A helical surface that mixes charged and greasy side chains poses a double problem: a binder must cover the nonpolar patches without stranding the charges beside them. The site considered here, on a ribosomal subunit interface protein from unclassified Candidatus Peregrinibacteria, was of this kind, and the binder was a nanobody of 120 residues. All structures and outcomes were computed, so the effects on binding, however reasonable, remain unmeasured predictions.

Target sequence: MLVHTHVTNLTAPEKEQFESYLEKKLDRIRVFIEAHYPDKDTVKMDVHIQKHNKHTAFEFEYVLHLPRVHQPLVTSETKHTITEPMDSATEKMEGRLRRHFKKLTRE

Starting nanobody: QVQLQESGGGLVQPGGSLRLSCAASGSSFIFDEMGWYRQDPGKGRELVALITDGGNGGYAGSVKGRFTISRDNAKNTVYLEMSSLKPEDTAVYYCNAVLIDEFGQEDLFWGQGTQVTVSS

Folding the sequences together gives this model.
């Protein structure tokens, strides 16, 4: 899985926290991808995090591009901490992946 | 009335091996996904491995190359073969099974857990 990360308006400590936590979440998503794409099919993930200074909110988004799929799978959450939206968006992505792969196995 | 029953946990020395089993009862379904999670006290559950109904597995980076997930659809059973065990593998291991219905709704089933302890 190829990952490209887009960070907007984070301080250096916030970016370090985000990147460290992101590796744990990406590892979890890679488990799902590995199970369904056991060969070396290219899967691309664009990751976005943006801090909104008014009310101190962190918007986190996954944009997952699967081989031969026209529309990417997108999950997004906004919370007042860095890690909460990452947890929530990851859970949503896992559910989206399960539903997507179920459709692929049906003829 | 689906029930998952784990077995094969125990105490093992570092570098040792264990084989976990989880048998599903109360269902004739082939689950869309089966898997293993683990949990230390006071922490969340960590995904260890999952396997599709087609038999393809995925592994967490911390266990890749040491653990092997497999399933027997005829027995409705999933296995986790663990080798080169380390103290950090010490946890309660939970079996998970997922059934996705015709409406896309996920039904998740969990076992009671089996303790794995890696210590000299």
């Amino acid at each position: 899985m190829l990952v490209h990360t887009h960070v907007t308006n984070l301080t250096a400590p916030e970016k370090e926290q985000f990147e460290s936590y992101l590796e744990k979440k990406l590892d979890r998503i890679r488990v799902f991808i590995e199970a369904h794409y056991p060969d070396k099919d290219t899967v691309k993930m664009d990751v976005h995090i943006q801090k909104h200074n008014k009310h101190t909110a962190f918007e986190f988004e996954y944009v997952l591009h699967l081989p031969r799929v026209h529309q990417p799978l997108v999950t997004s959450e906004t919370k007042h901490t860095i890690t909460e939206p990452m947890d929530s968006a990851t859970e949503k992505m896992e559910g989206r992946l399960r539903r997507h792969f179920k459709k692929l196995t049906r003829e | 009335q689906v029930q998952l029953q784990e077995s094969g946990g125990g105490l093992v020395q570092p570098g040792g091996s264990l084989r976990l089993s989880c048998a599903a009862s109360g269902s004739s379904f082939i689950f869309d996904e089966m898997g293993w999670y683990r949990q230390d006290p006071g922490k969340g559950r960590e995904l260890v491995a999952l396997i599709t109904d087609g038999g393809n597995g995925g592994y967490a980076g911390s266990v890749k190359g040491r653990f092997t997930i497999s399933r027997d659809n005829a027995k409705n059973t999933v296995y986790l073969e663990m080798s080169s065990l380390k103290p950090e593998d010490t946890a309660v291991y939970y079996c998970n099974a997922v059934l996705i219905d015709e409406f896309g709704q996920e039904d998740l089933f969990w076992g009671q857990g089996t303790q794995v302890t890696v210590s000299s």

Residues were numbered sequentially along each chain, without an antibody numbering scheme. On one target helix, Val31, Phe32, Ala35 and His36 met the nanobody's CDR2 and framework, while on another, Arg98 and Lys102 faced CDR1 and CDR3. Each mutant was compared with the best design so far, called the reference. Edited residues always belonged to the nanobody, and their contact partners to the target.

The first mutant was D32E+V98Q+I100L+E106D. Asp32 in CDR1 had formed a salt bridge with Lys102; in CDR3, Val98, Ile100 and Glu106 had lain against Arg98, with Ile100 also reaching Lys102. It was a far poorer predicted binder. Gln98 hydrogen-bonded to Arg98, but Leu100 kept only Lys102, and Glu32 and Asp106 found no stable partner. The thinner cover over both basic residues probably mattered, although no single edit could be blamed.

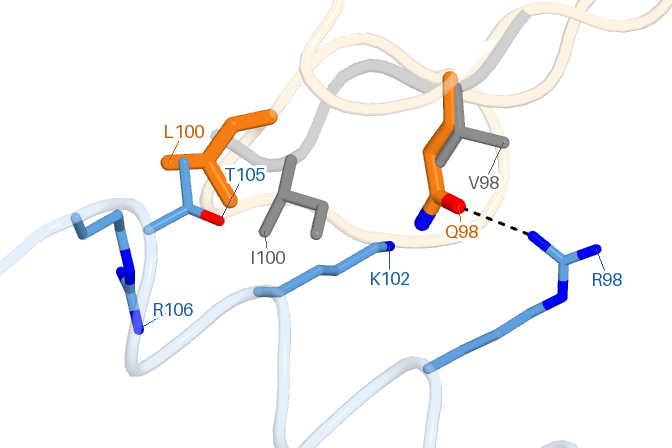
I100L and V98Q near target Arg98 and Lys102, with the old binder laid onto the new pose; old side chains are gray, new ones orange and target residues blue. Here and below, any dashes link polar atoms that lie close in one sampled model; the text counts only contacts that most of the models share.

V98A shortened just the valine that rested on Arg98. The edit was predicted to be tolerated, with no real gain, and was not kept. Ala98 lost the contact, while the nanobody's Glu33 gained a hydrogen bond to His36. Either the valine contributed little or the new bond compensated.

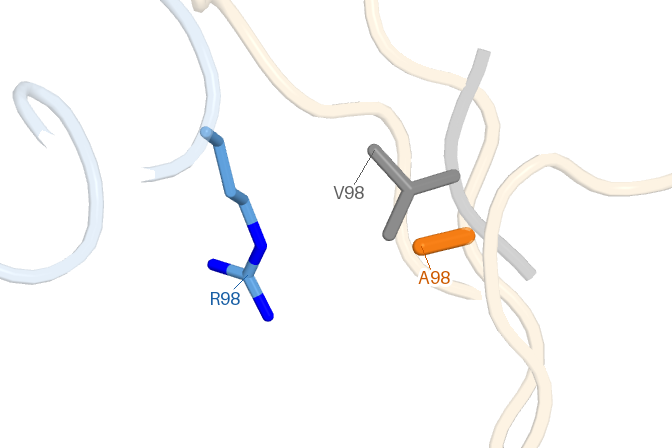
V98A beside target Arg98.

In E33D+T52H, the edits fell on CDR1 Glu33, salt-bridged to Arg98, and CDR2 Thr52, which lay against Ala35 and His36. Computed binding went up, and this mutant became the reference. Asp33 kept the salt bridge, and both new residues hydrogen-bonded to His36. The shorter carboxylate seemed well placed to link the two helices, though its share of the gain could not be separated from that of His52.

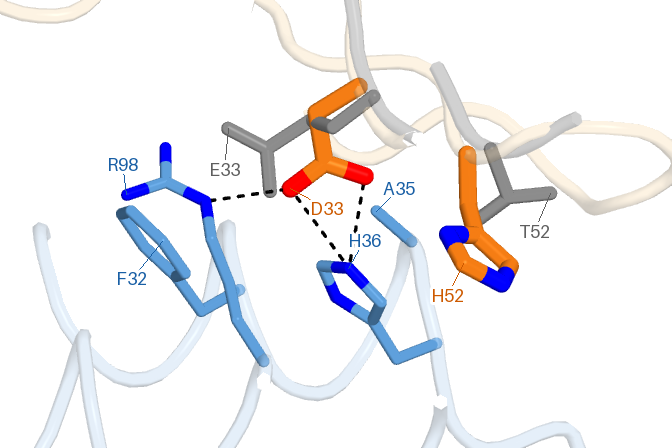
E33D and T52H with target Phe32, Ala35, His36 and Arg98.

Y59M replaced a CDR2 tyrosine that had made a backbone hydrogen bond to Glu34 in the starting complex. The mutant was about level by the score, and the reference stood. Met59 made a backbone hydrogen bond to Arg30 instead, suggesting that the aromatic ring was dispensable.

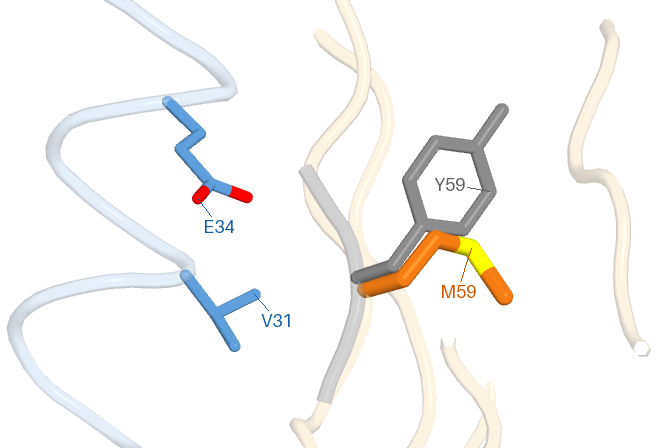
Y59M near target Val31 and Glu34.

H52S+N56L+G57A+L99E altered His52, which was bonded to His36, and two CDR2 residues at the margin: Asn56 grazed Glu34, Ala35 and Pro38, and Gly57 grazed Glu34 and Ala35. Leu99 in CDR3 had no stable contact. The result was a better predicted binder, and all four edits were carried forward. Ser52 hydrogen-bonded to the backbone of Ala35, and Leu56 settled against Ala35, His36 and Pro38, whereas Ala57 remained marginal and Glu99 unengaged. A small hydroxyl and a nonpolar cap plausibly suited the end of this helix, but neither was tested alone.

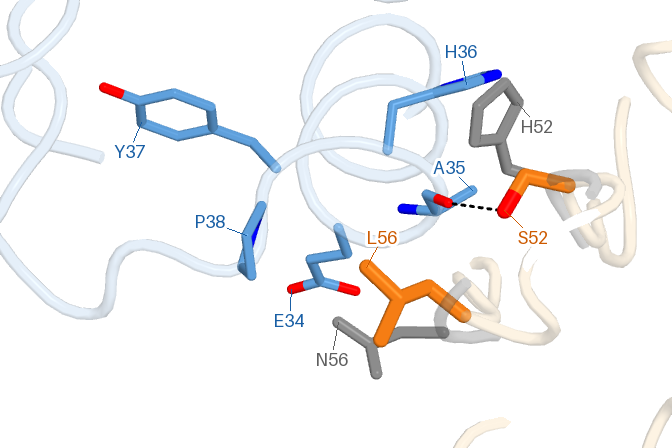
N56L and H52S along target residues Glu34 to Pro38.

I100P changed the CDR3 isoleucine that now lay across Arg98 and Lys102 and made a backbone hydrogen bond to the lysine. This was predicted to be damaging. Pro100 only brushed Lys102, and despite new contacts elsewhere, the salt bridges from the nanobody's Asp32 and Asp33 disappeared. Proline's constrained backbone may have reshaped the loop and disturbed its neighbors.

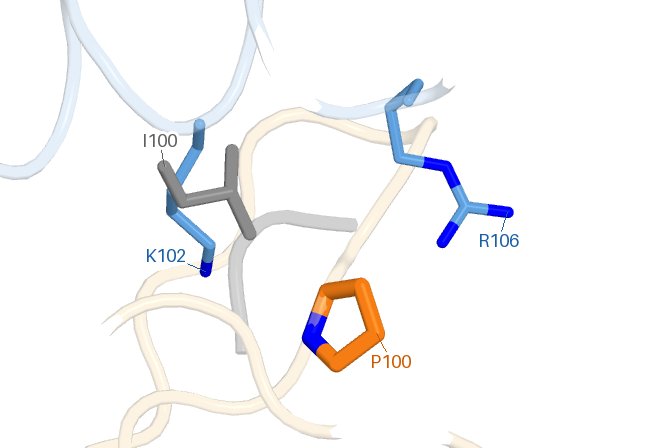
I100P near target Lys102 and Arg106, with the old binder laid onto the new pose.

I100V took a single carbon from the same isoleucine over Arg98 and Lys102. The mutant was inferior by the score. Yet Val100 retained the packing and the hydrogen bond and also reached Arg99, while the nanobody's Glu99 gained a salt bridge to Lys102. Its Asp33 no longer packed against His36, but the contacts offered no clear explanation.

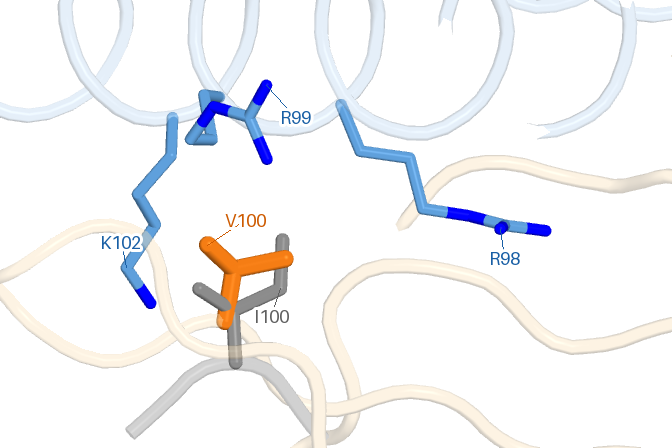
I100V with target Arg98, Arg99 and Lys102.

G58E+V98T paired an edit at CDR2 Gly58, which skimmed Val31, Glu34 and Ala35, with one at the valine on Arg98. Computed binding went down steeply, and no reliable pose emerged. Since position 98 had accepted alanine, suspicion fell on Glu58, which would have brought bulk and a negative charge close to the target's Glu34.

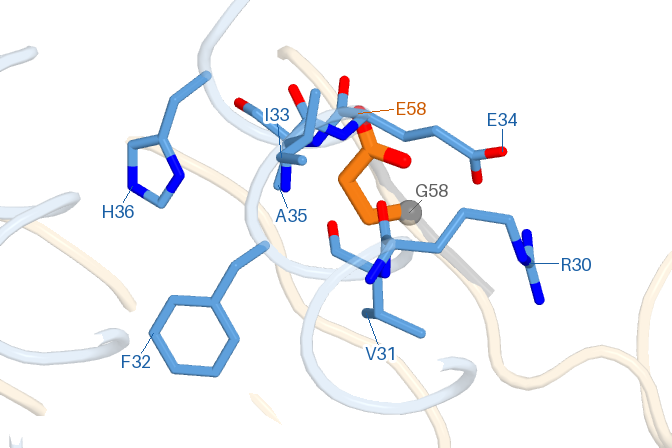
G58E beside target residues Arg30 to His36, with the mutant laid onto the reference pose.

The mutant L50H+G58N+N96L+I100N changed CDR2 Leu50, which lay on Phe32 and Ala35, and CDR3 Asn96, at the edge of Arg98, together with Gly58 beside the helix and Ile100 over Arg98 and Lys102. It was far inferior by the score and could not be placed with confidence. Two nonpolar contact residues had become polar and the glycine had gained a side chain; any of these changes might have been responsible.

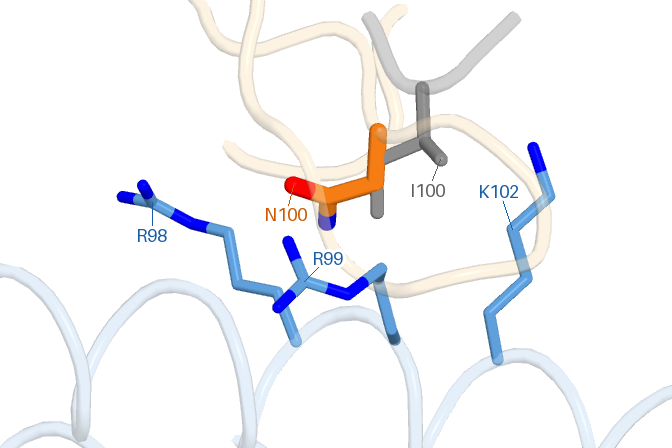
I100N near target Arg98, Arg99 and Lys102, with the mutant laid onto the reference pose.

D33Q put a neutral amide in place of the aspartate that linked His36 and Arg98. The edit was predicted to be severely damaging. Gln33 still lay against Arg98 but made neither the salt bridge nor the hydrogen bond. With the earlier glutamate result, this suggested that the position needed a negative charge, preferably on a short side chain.

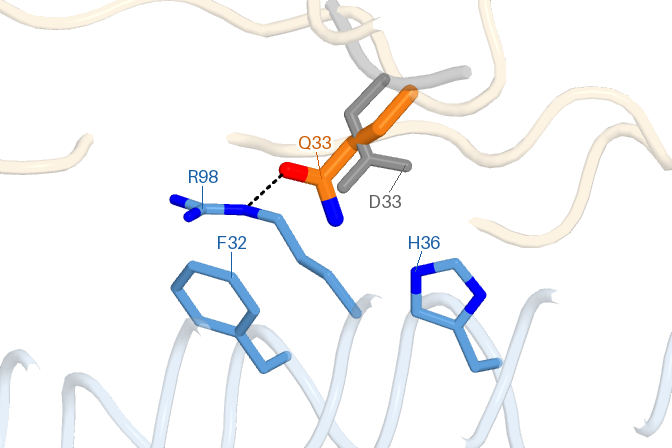
D33Q with target Phe32, His36 and Arg98.

G58A added only a methyl group to the glycine that skimmed Val31, Glu34 and Ala35. This mutant was a much poorer predicted binder. Ala58 packed against all three, but the nanobody's framework Lys64 lost its salt bridge to Glu34, and its Asp33 no longer packed on His36. The methyl may have wedged the surfaces apart, or the backbone may have required glycine's conformational freedom. New contact was evidently no guarantee of a better fit.

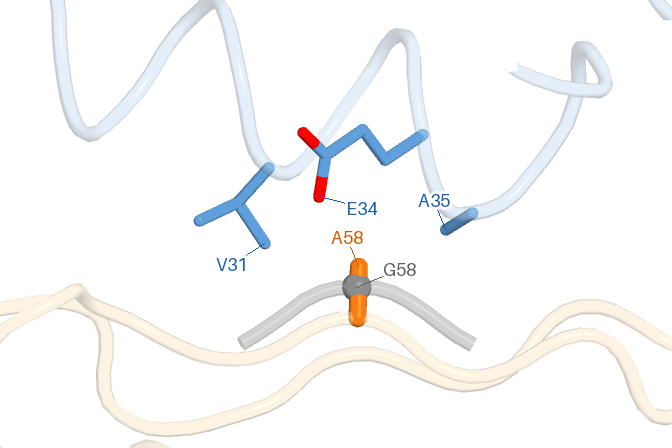
G58A against target Val31, Glu34 and Ala35.

D33S+L56Y+G58I+Y59W replaced the aspartate between His36 and Arg98, the leucine over Ala35, His36 and Pro38, the glycine beside the helix, and Tyr59, by then backbone-bonded to Arg30. Computed binding went down sharply, leaving no trustworthy pose. The single edits at positions 33 and 58 suggested two sufficient causes, so little could be learned about the new aromatic residues.

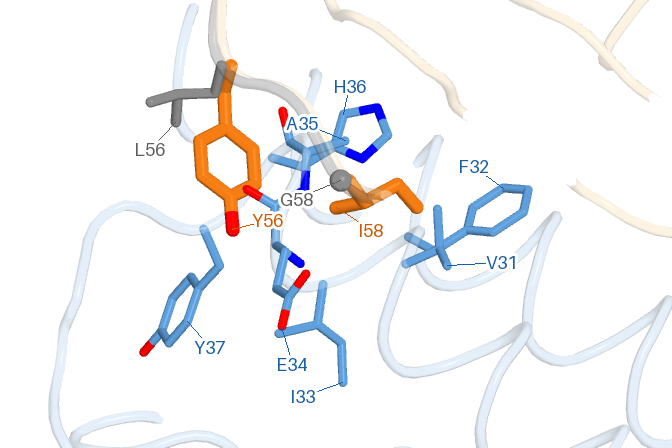
L56Y and G58I beside target residues Val31 to Tyr37, with the mutant laid onto the reference pose.

L56T+I100P altered both the leucine capping Ala35, His36 and Pro38 and the isoleucine over Arg98 and Lys102. The pair was predicted to be very damaging. The pose shifted, Thr56 reached only Ala35, Pro100 had no stable partner, and the nanobody's Asp32 and Asp33 again lost their salt bridges. The fall exceeded that for proline alone, implying that the leucine's larger nonpolar surface had been useful.

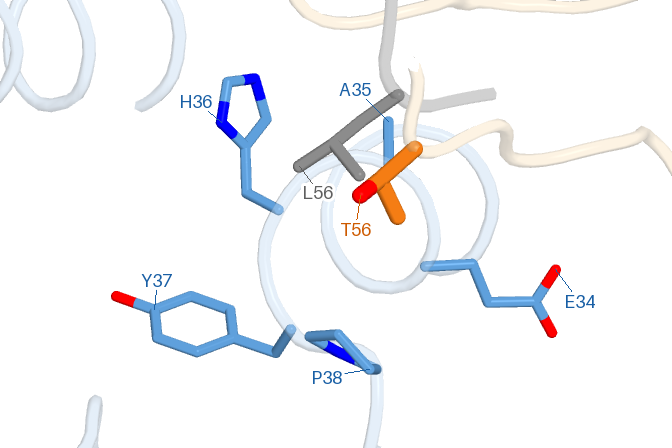
L56T near target Ala35, His36 and Pro38.

D33E+S52T+L56N+A57G restored the starting residues at four positions. In the reference, Asp33 linked His36 and Arg98, Ser52 bonded to the Ala35 backbone, Leu56 capped the helix, and Ala57 grazed Glu34 and Ala35. The mutant was markedly inferior by the score. Glu33 kept the salt bridge, but the hydrogen bonds from positions 33 and 52 vanished, and Asn56 scarcely reached Ala35. As only L99E remained, that edit seemed unable to sustain the earlier gains alone.

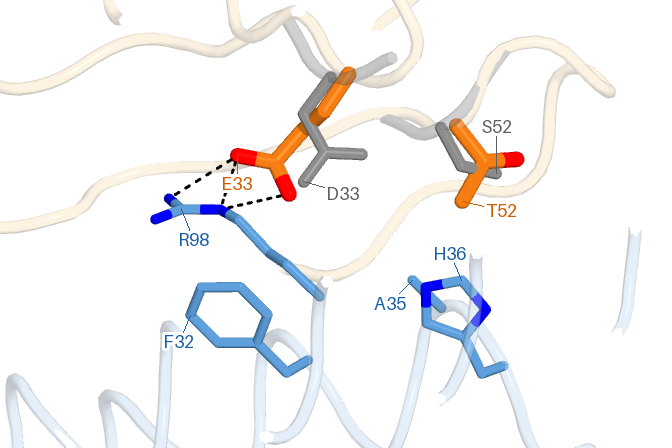
D33E and S52T with target Phe32, Ala35, His36 and Arg98.

D32I exchanged the CDR1 aspartate salt-bridged to Lys102 for a branched hydrocarbon. The edit was predicted to be advantageous and entered the reference. Ile32 packed against Phe101, Lys102 and Arg106. The nanobody's Ser52 and Asp53 also reached Phe101, and its Ile30 gained a backbone hydrogen bond to Arg106. Covering an aromatic ring and the aliphatic stems of two basic residues was apparently worth more than the ion pair, which would have had to compete with water.

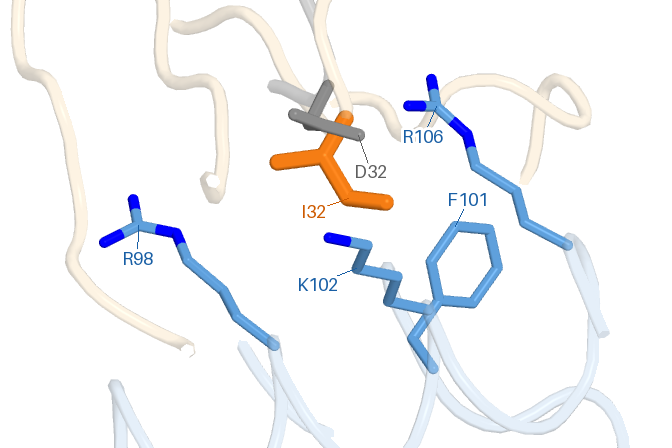
D32I with target Arg98, Phe101, Lys102 and Arg106.

D101N neutralized a CDR3 aspartate that lay at the fringe of Lys102. Computed binding was essentially unchanged, and the edit was not retained. Asn101 was just as peripheral, so the charge had probably contributed little.

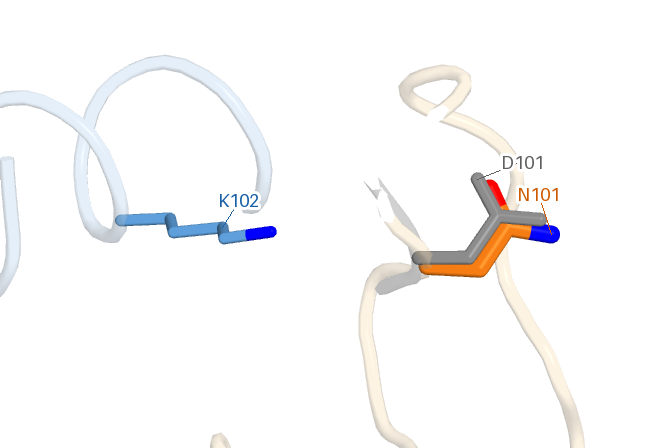
D101N near target Lys102.

In L50F+I51V+G58S+I100L, the replaced residues were Leu50, now on Phe32, Ala35 and His36; Ile51, which brushed Ala35; Gly58, close to the same helix; and Ile100, now spanning Arg98, Arg99 and Lys102. This was a far poorer predicted binder, with no dependable pose. A side chain at position 58 was again a likely cause, although the larger Phe50 might also have crowded the helix.

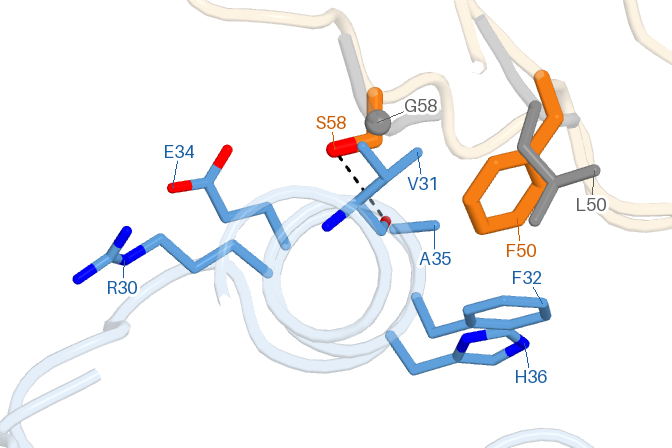
L50F and G58S near target Val31, Phe32 and Ala35, with the mutant laid onto the reference pose.

S52Q+G54P changed the serine that bonded to the Ala35 backbone and touched Phe101, along with a CDR2 glycine just within reach of that ring. Computed binding went down substantially. Gln52 lay against Ala35 and His36 without the hydrogen bond, and Pro54 met Thr105. The nanobody's Asp53 left Phe101, and its Glu99 lost a salt bridge to Arg106. The longer side chain, the stiffer loop or both may have spoiled the fit between the helices.

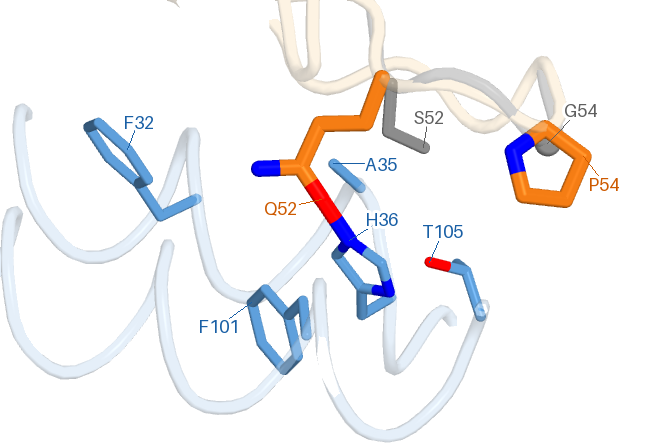
S52Q and G54P with target Ala35, His36, Phe101 and Thr105.

A57I+I100M enlarged the alanine bordering Glu34 and Ala35 and replaced the isoleucine spanning Arg98, Arg99 and Lys102. The combination was predicted to be highly damaging. Ile57 remained marginal, Met100 retained only Arg99, and the nanobody's Ile30 and Ile32 lost their hold on Arg106, with Ile32 also leaving Phe101. Flexible methionine may have supported the neighboring loop less well, though an effect of Ile57 could not be excluded.

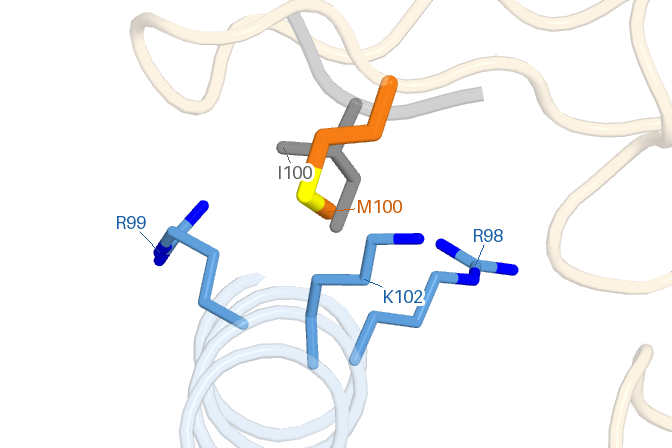
I100M near target Arg98, Arg99 and Lys102.

The best design overall was therefore the reference established by D32I, which differed from the start by D32I+E33D+T52S+N56L+G57A+L99E. It was a far better predicted binder than the starting nanobody, and its interface was modelled with confidence.

Final nanobody: QVQLQESGGGLVQPGGSLRLSCAASGSSFIFIDMGWYRQDPGKGRELVALISDGGLAGYAGSVKGRFTISRDNAKNTVYLEMSSLKPEDTAVYYCNAVEIDEFGQEDLFWGQGTQVTVSS

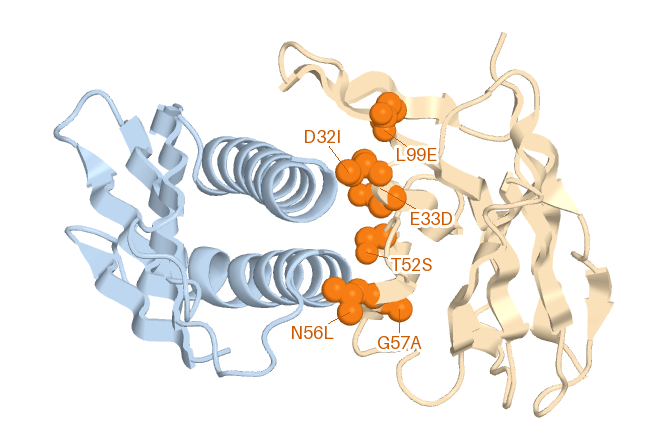
The whole final complex, with the target pale blue, the binder pale orange and the side chains that differ from the start as orange spheres.

The predictions favored a binder that treated the target's basic helix partly as a nonpolar surface, with Ile32 covering Phe101, Lys102 and Arg106, and Ile100 lying across Arg98, Arg99 and Lys102. Negative charge had its clearest value at position 33, where aspartate linked Arg98 to His36. The nanobody's Asp53 and Glu99 also paired with Arg106, and its Glu106 with Arg98, although these pairings were not tested singly.

Along the other helix, the favored arrangement was leucine at nanobody positions 47, 50 and 56, covering the nonpolar strip from Val31 to Pro38, a small hydroxyl at 52 for the Ala35 backbone, and glycine at 58. Position 47 was never varied, and 50, 52 and 56 changed only alongside other edits. Positions 59, 98 and 101 each accepted a substitution without gain. The predictions argued against any side chain at 58, loss of the charge at 33, and replacement of Ile100, even by so close a relative as valine.